Scientist: One leucine of the target lies against two binder helices at once. The target is an IrrE N-terminal-like domain-containing protein from Eubacteriales: MPHLSVGEIESIARRVITAYKKLPSLAGQQVRMVQPELLVKDLLGLSIAYHVLSSNGSVLGLTSCGEVGVHIYDDPDHPEYYFLDGKTLLVDSSLIADGANQGRYHFTLTHEGCHQIFQLLFPKEYIGCAARRQIHYCRQQSAAAGGSWEEWRTNILTASVLMPEDMVRDNLEAFGLGGKQLVLNRVFARSDYERFAEMAAYMGVSKTALSIRLKRLGLLRADYLRNPYALVDIYPEEGEL

The starting minibinder is: RRRRKITVSQLRFLILFFIDEEDDEDFWDEDFDELLKKFRKKLRDFFGDDDDEAERIMREVIREFRESR

Folding the sequences together gives this model.
Amino acid sequence: MPHLSVGEIESIARRVITAYKKLPSLAGQQVRMVQPELLVKDLLGLSIAYHVLSSNGSVLGLTSCGEVGVHIYDDPDHPEYYFLDGKTLLVDSSLIADGANQGRYHFTLTHEGCHQIFQLLFPKEYIGCAARRQIHYCRQQSAAAGGSWEEWRTNILTASVLMPEDMVRDNLEAFGLGGKQLVLNRVFARSDYERFAEMAAYMGVSKTALSIRLKRLGLLRADYLRNPYALVDIYPEEGEL
Amino acid sequence: RRRRKITVSQLRFLILFFIDEEDDEDFWDEDFDELLKKFRKKLRDFFGDDDDEAERIMREVIREFRESR
Repeated sequence: MPHLSVGEIESIARRVITAYKKLPSLAGQQVRMVQPELLVKDLLGLSIAYHVLSSNGSVLGLTSCGEVGVHIYDDPDHPEYYFLDGKTLLVDSSLIADGANQGRYHFTLTHEGCHQIFQLLFPKEYIGCAARRQIHYCRQQSAAAGGSWEEWRTNILTASVLMPEDMVRDNLEAFGLGGKQLVLNRVFARSDYERFAEMAAYMGVSKTALSIRLKRLGLLRADYLRNPYALVDIYPEEGEL
Repeated sequence: RRRRKITVSQLRFLILFFIDEEDDEDFWDEDFDELLKKFRKKLRDFFGDDDDEAERIMREVIREFRESR
């Protein structure tokens, strides 16, 4: 993968979304959110398959840009061999189960699709048979944990295609959050928090992913999603701390 | 070294991805065969030689896009 700046990745994302909006199924529509299945299947010509991807739940998604075999764990006692054709996105079955987090599914699916986008755009960087058969894993992680620069760039492209800047700005206006740098606090700014949560749900992304995107776009003043009380000095009665 | 084969959807995506000059009046005012030569050159790195299927799809997609302007 070539060294890409954040600005170059944002430019790639804008051109991907321009092409997405020209899909026949979207013709004549005002496109206000990105449907990841439509993006990867109809725009990128990729297949999606759902299997148990690890014995311990650690792998959420995987893809390869060339032909390679992987193990799947639909039967945990008898791992099976699954053939990847180089155009298939595998997603862990837990991400589509009842009660699953839709935002996690959409980000995982799009992340694997973004590996395929980079290989389509930069085929000369993909040298040798081993590089073509490289398996890109999306693992369950508590943070955008550091890994390779390739994973970091792929996460940026993923966020940028799922949450295009123009759609983010249009949705901020549509959800009554326009014209301000937003403070996200479910206790002390509850009305804006509820509108933000509705916007994230509408766009099919997690509140965390949307908050990170807003921060990157310079549209977020403060984020108290983890701790609404971060700025409050609570002085308990003596002897209680 | 051969570039991997791409699908019709991937070809359409790449054509649209490289239509970043769609507001360029001179680009779209050219004769259709000259327009095709420009796209053929841009897309050469994504196809193998003698890909008649890719050529046919390119003609269809670019004509449809030009006519929808």

Colleague: That leucine is the target's L120. Every structure and outcome here is computed, with nothing measured.

Scientist: Take F13A+L14F. The binder's F13, in helix 1, rests on target V16, A19, L43, L44 and L120, while L14 grazes L120 and L121. Is this candidate predicted to bind tighter or looser?

Colleague: Far looser, with no reliable pose. Alanine probably leaves that hydrophobic pocket empty, though either replacement could contribute.

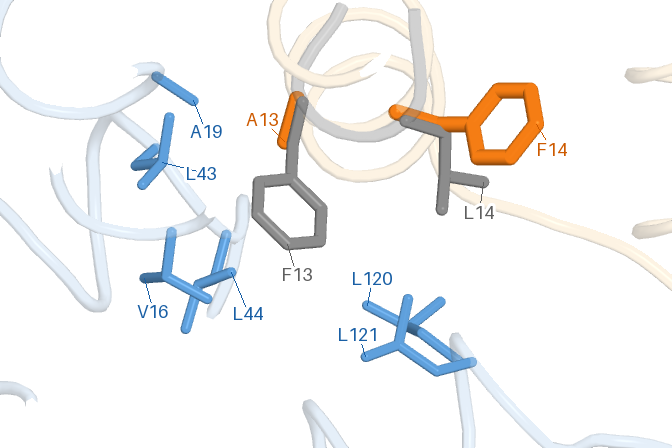
F13A+L14F laid onto the earlier pose near target V16, L43 and L120, with old side chains gray, new ones orange and target residues blue. Only one of the repeated predictions is pictured each time, with dashes for its possible hydrogen bonds; the text goes by what most predictions agree on, which may be fewer bonds.

Scientist: In F13P+F17Y, the binder's F17 starts against target I12, R15, V16 and L121. Does the pair strengthen or weaken the modelled complex?

Colleague: It weakens it greatly, and the pose is uncertain. Proline may distort helix 1, and tyrosine brings a hydroxyl to a largely greasy patch.

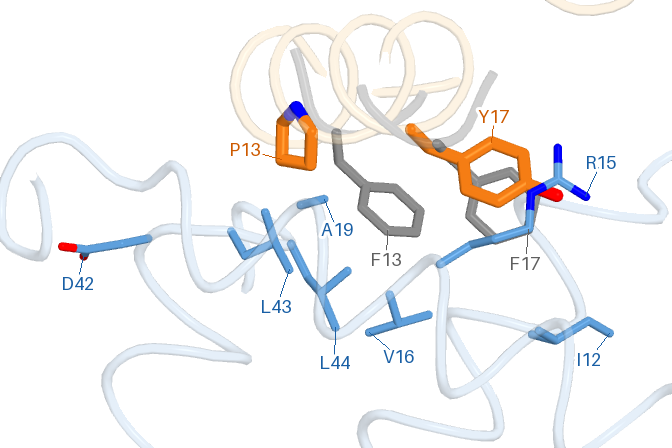
F13P+F17Y laid onto the earlier pose near target I12, R15, V16 and L43.

Scientist: The binder's F46, in helix 3, lies on target L120 and P123. Is F46Y expected to be a better binder?

Colleague: Yes, and it becomes the template, the design that later replacements build on. Tyrosine keeps that packing and hydrogen-bonds to the L120 backbone, which likely explains the gain. The binder's R4 also bonds to target Q116.

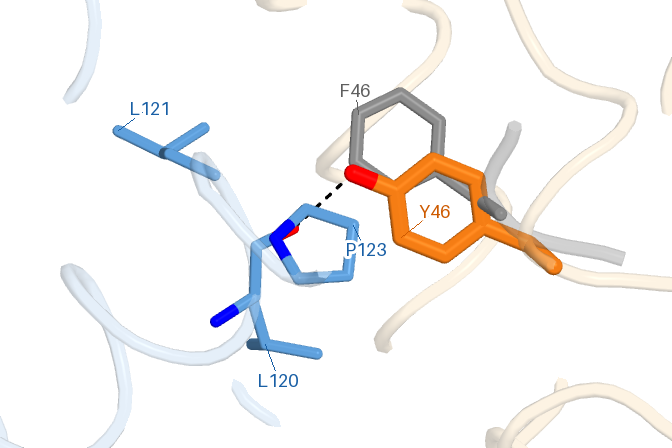
F46Y beside target L120, L121 and P123.

Scientist: Next door, the binder's D45 forms a salt bridge with target K124. Is the prediction for D45F better, worse or a tie?

Colleague: A tie, so the template stays. The ring lies across target P123, K124 and I127, perhaps just repaying the lost bridge.

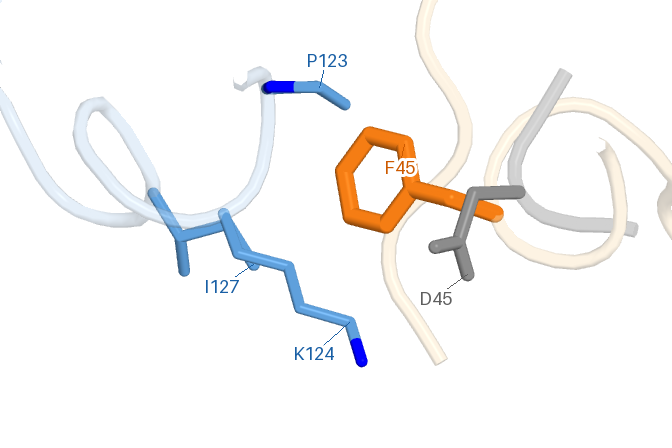
D45F beside target P123, K124 and I127.

Scientist: And D45F+F65V, where the binder's F65, in helix 4, only brushes target K22? Is predicted binding better, or not?

Colleague: Better, and both enter the template. F45 packs as it did alone, and V65 has no lasting contact. The binder's R12 gains a hydrogen bond to the target's K22 backbone, while Y46 loses its packing on L120. Since D45F alone ties, F65V seems to matter, perhaps indirectly or only in combination.

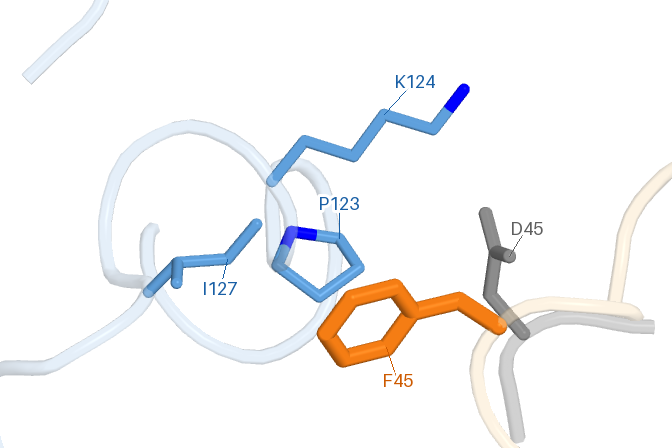
D45F, from the paired candidate, beside target P123, K124 and I127.

Scientist: S9I+F13Y changes the pocket phenylalanine and the binder's S9, which skims target D42, L43 and G45. Tighter or looser in the model?

Colleague: Much looser. I9 touches target G45, but Y13 loses V16 and A19, and the binder's R12 and L16 let go of target K22. The pocket may not suit a hydroxyl, though isoleucine could share the blame.

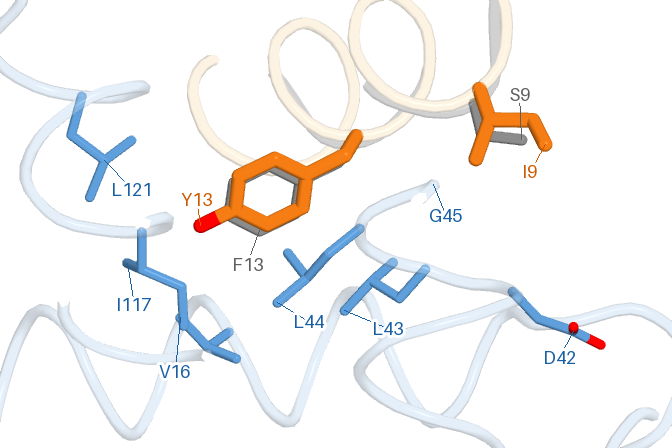
S9I+F13Y near target V16, D42, L43 and G45.

Scientist: The binder's D24, in helix 2, has no regular target partner. Does D24E strengthen or weaken the predicted complex?

Colleague: Neither, so it is not kept. Glutamate finds no partner either, and the binder's F13 slips off target A19 at no evident cost.

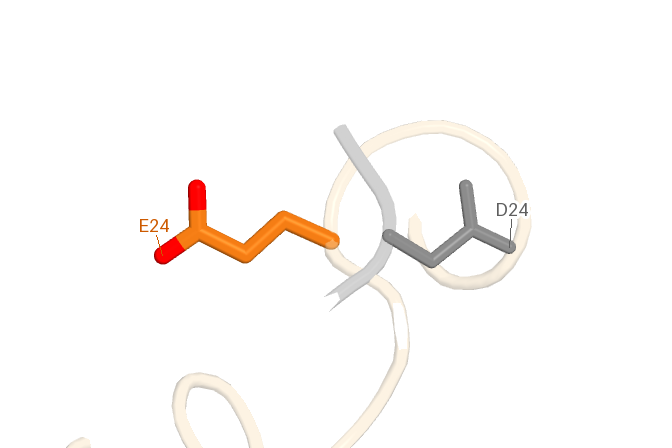
D24E, with no target residue near enough to draw.

Scientist: R12V+F13T replaces the binder's link to the target K22 backbone and its pocket ring. Is that expected to make a better binder?

Colleague: No, a far poorer one, without a dependable pose. Valine cannot make arginine's side-chain bond, threonine is probably too small for the pocket, and both are poor helix formers.

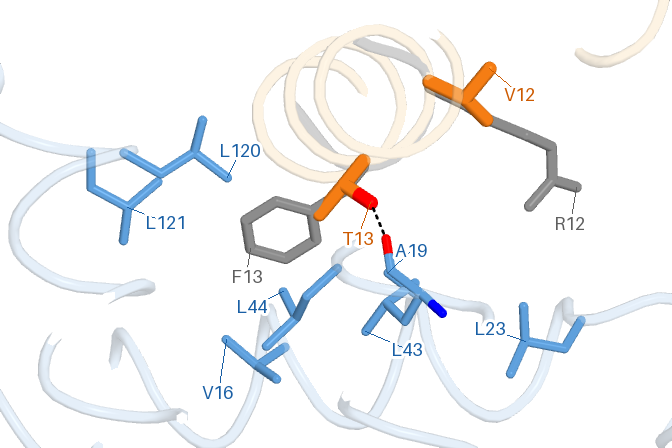
R12V+F13T near target V16, A19, L43 and L120.

Scientist: In D24E+R63E, neither binder residue starts with a steady contact, and R63 sits in helix 4. Better, worse or a tie, as computed?

Colleague: A tie, and the template stands. E24 now forms a salt bridge with target K22, while E63 stays unengaged. The binder's F13 loses target A19, and D20 loses R15 and T18, possibly cancelling any benefit.

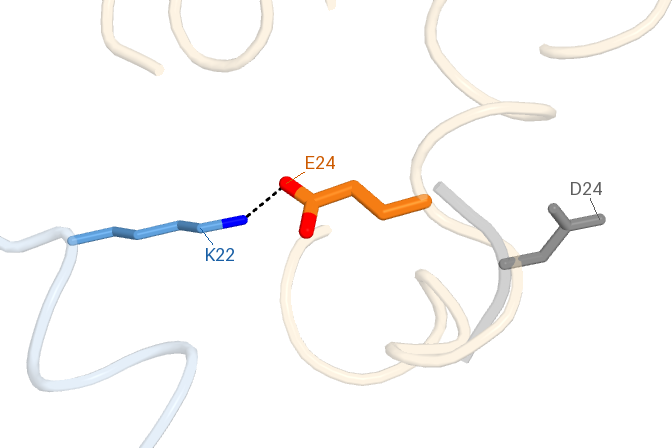
D24E near target K22, with the old binder laid onto the new pose.

Scientist: Now Q10E+D20Q, in helix 1. The binder's Q10 hydrogen-bonds to the target's L44 backbone and touches L120, while D20 rests on R15 and T18. Is modelled binding better, or not?

Colleague: Not better, about unchanged, so neither is kept. E10 retains L120 but loses the L44 bond. Q20 keeps its packing and, like the binder's F17, gains a hydrogen bond to target R15, which may compensate.

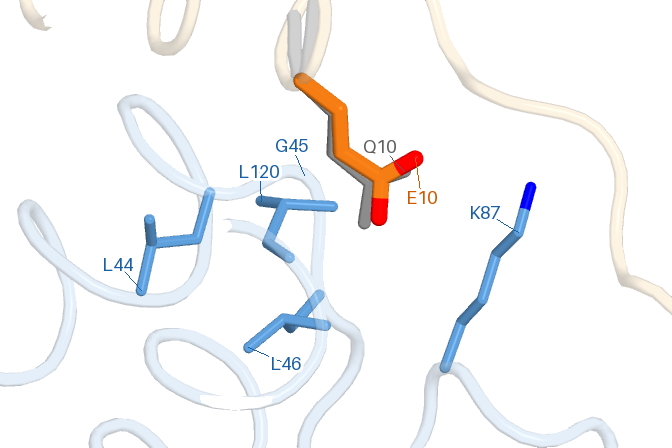
Q10E near target L44, K87 and L120.

Scientist: F13M+D20K alters the binder's pocket ring and its aspartate beside target R15. Is the prediction tighter or looser?

Colleague: Far looser, with no trustworthy pose. Flexible methionine may fill the pocket less well than a ring, and lysine could repel R15.

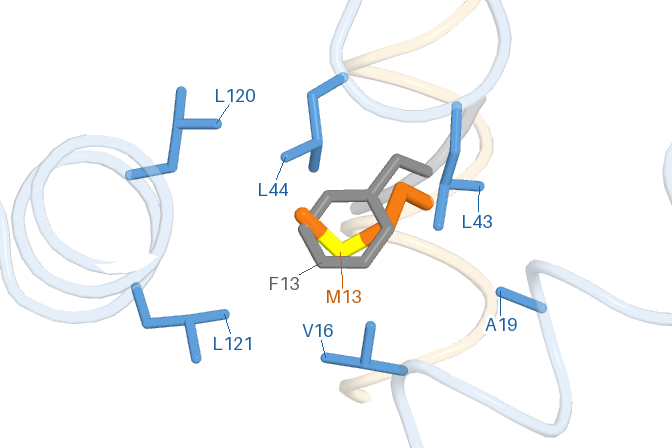
F13M near target V16, A19, L43, L44 and L120.

Scientist: The binder's E22 sits in a loop without a stable target contact. Does E22M strengthen or weaken the computed complex?

Colleague: It strengthens it and joins the template. Methionine has no stable contact either, so the contacts leave this gain unexplained.

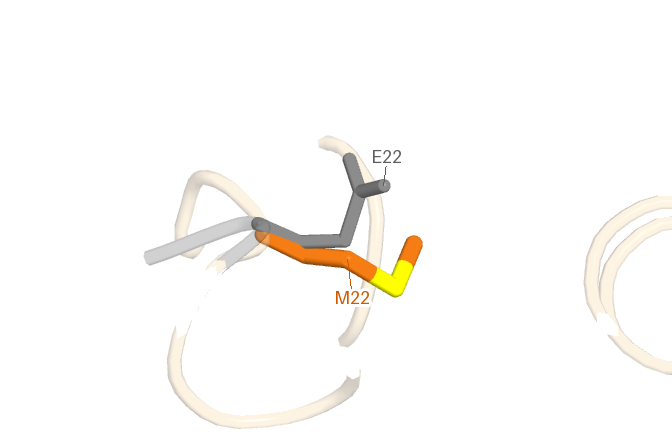
E22M, with no target residue within drawing range.

Scientist: The binder's R4, in the opening loop, now hydrogen-bonds to target Q116, Q119 and the G86 backbone. Is R4I predicted to be a better binder?

Colleague: No, much poorer. Isoleucine touches target I127 but has no side-chain donors, so this end of the binder probably loses its polar anchor.

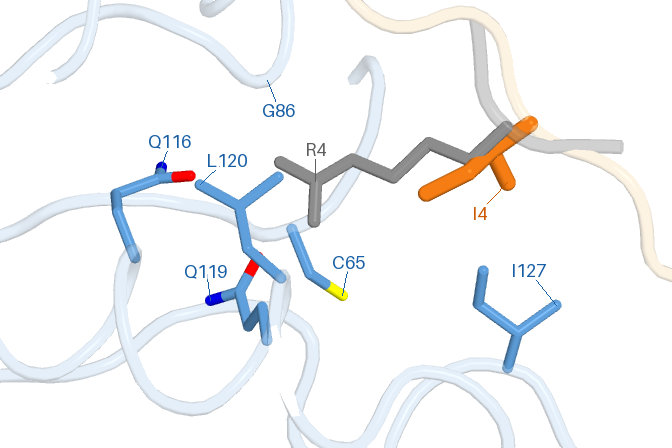
R4I near target G86, Q116, Q119 and I127.

Scientist: The binder's Y46 now bonds to the backbone of target Q119 and L120 and rests on P123. How is Y46M expected to rate: better, worse or a tie?

Colleague: Worse. Methionine keeps only P123. Like phenylalanine, it lacks the hydroxyl, which suggests those backbone bonds are tyrosine's advantage.

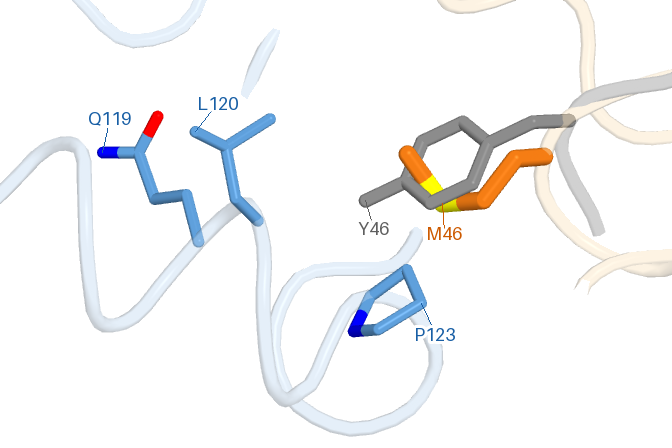
Y46M beside target Q119, L120 and P123.

Scientist: In S9N+F32V, the binder's S9 lightly touches target D42, L43 and G45, and F32, in helix 3, has no persistent contact. Is predicted binding better, or not?

Colleague: Better, and the template takes both. N9 hydrogen-bonds to the target's D42 backbone and packs against G45, while V32 stays off the interface. The amide plausibly suits that backbone edge, but neither replacement is tested alone.

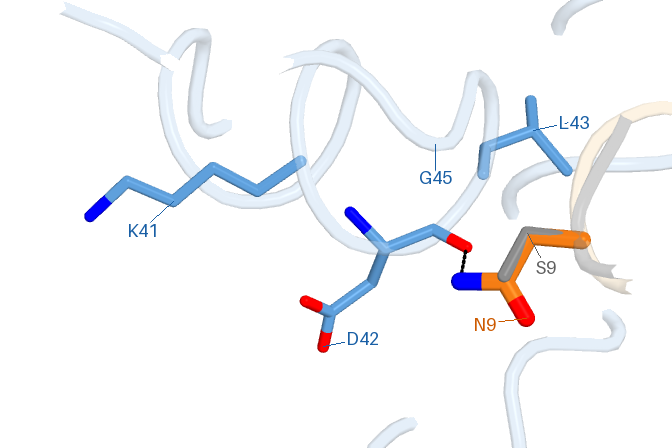
S9N near target K41, D42, L43 and G45.

Scientist: What about Q10E alone, where the binder's glutamine holds the target's L44 backbone and touches L120? Tighter or looser, as modelled?

Colleague: Far looser. E10 keeps L120 and gains a salt bridge with target K87, but charged glutamate cannot donate the L44 bond. The binder's D20 also loses its bonds to target R15, and F13 loses A19. The earlier tie may reflect compensation by D20Q, though that template differs too.

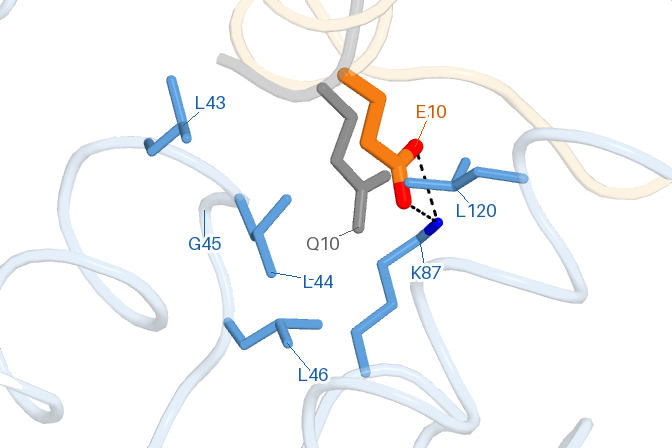
Q10E near target L44, G45, K87 and L120.

Scientist: Which design comes out best overall?

Colleague: The one carrying S9N+E22M+F32V+D45F+F46Y+F65V, predicted to bind far better than the start, with a confident interface: RRRRKITVNQLRFLILFFIDEMDDEDFWDEDVDELLKKFRKKLRFYFGDDDDEAERIMREVIREVRESR

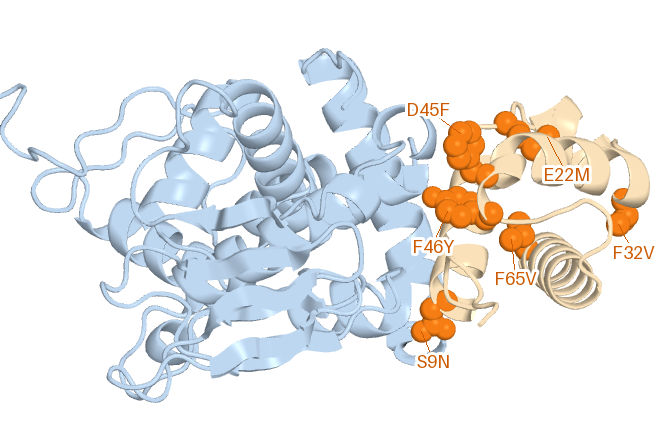
The final complex, with the target pale blue, the binder pale orange and side chains that differ from the start as orange spheres.

Scientist: So what does this target want from a binder?

Colleague: The predictions favor a hydrophobic face on helix 1, with F13 in the pocket of target V16, A19, L43, L44 and L120, flanked by the binder's L14, L16 and F17. Around it they favor hydrogen-bond donors that reach the target's backbone: Y46 to Q119 and L120, Q10 to L44, R4 to G86, and possibly N9 to D42 and R12 to K22. The binder's F45 can cover target P123 and I127, though it brings no gain alone.

They argue against replacing the binder's F13, since every such candidate fares far worse, although each carries a second change. They also disfavor swapping donors at binder positions 4 and 46 for greasy side chains, or trading Q10's backbone bond for a salt bridge.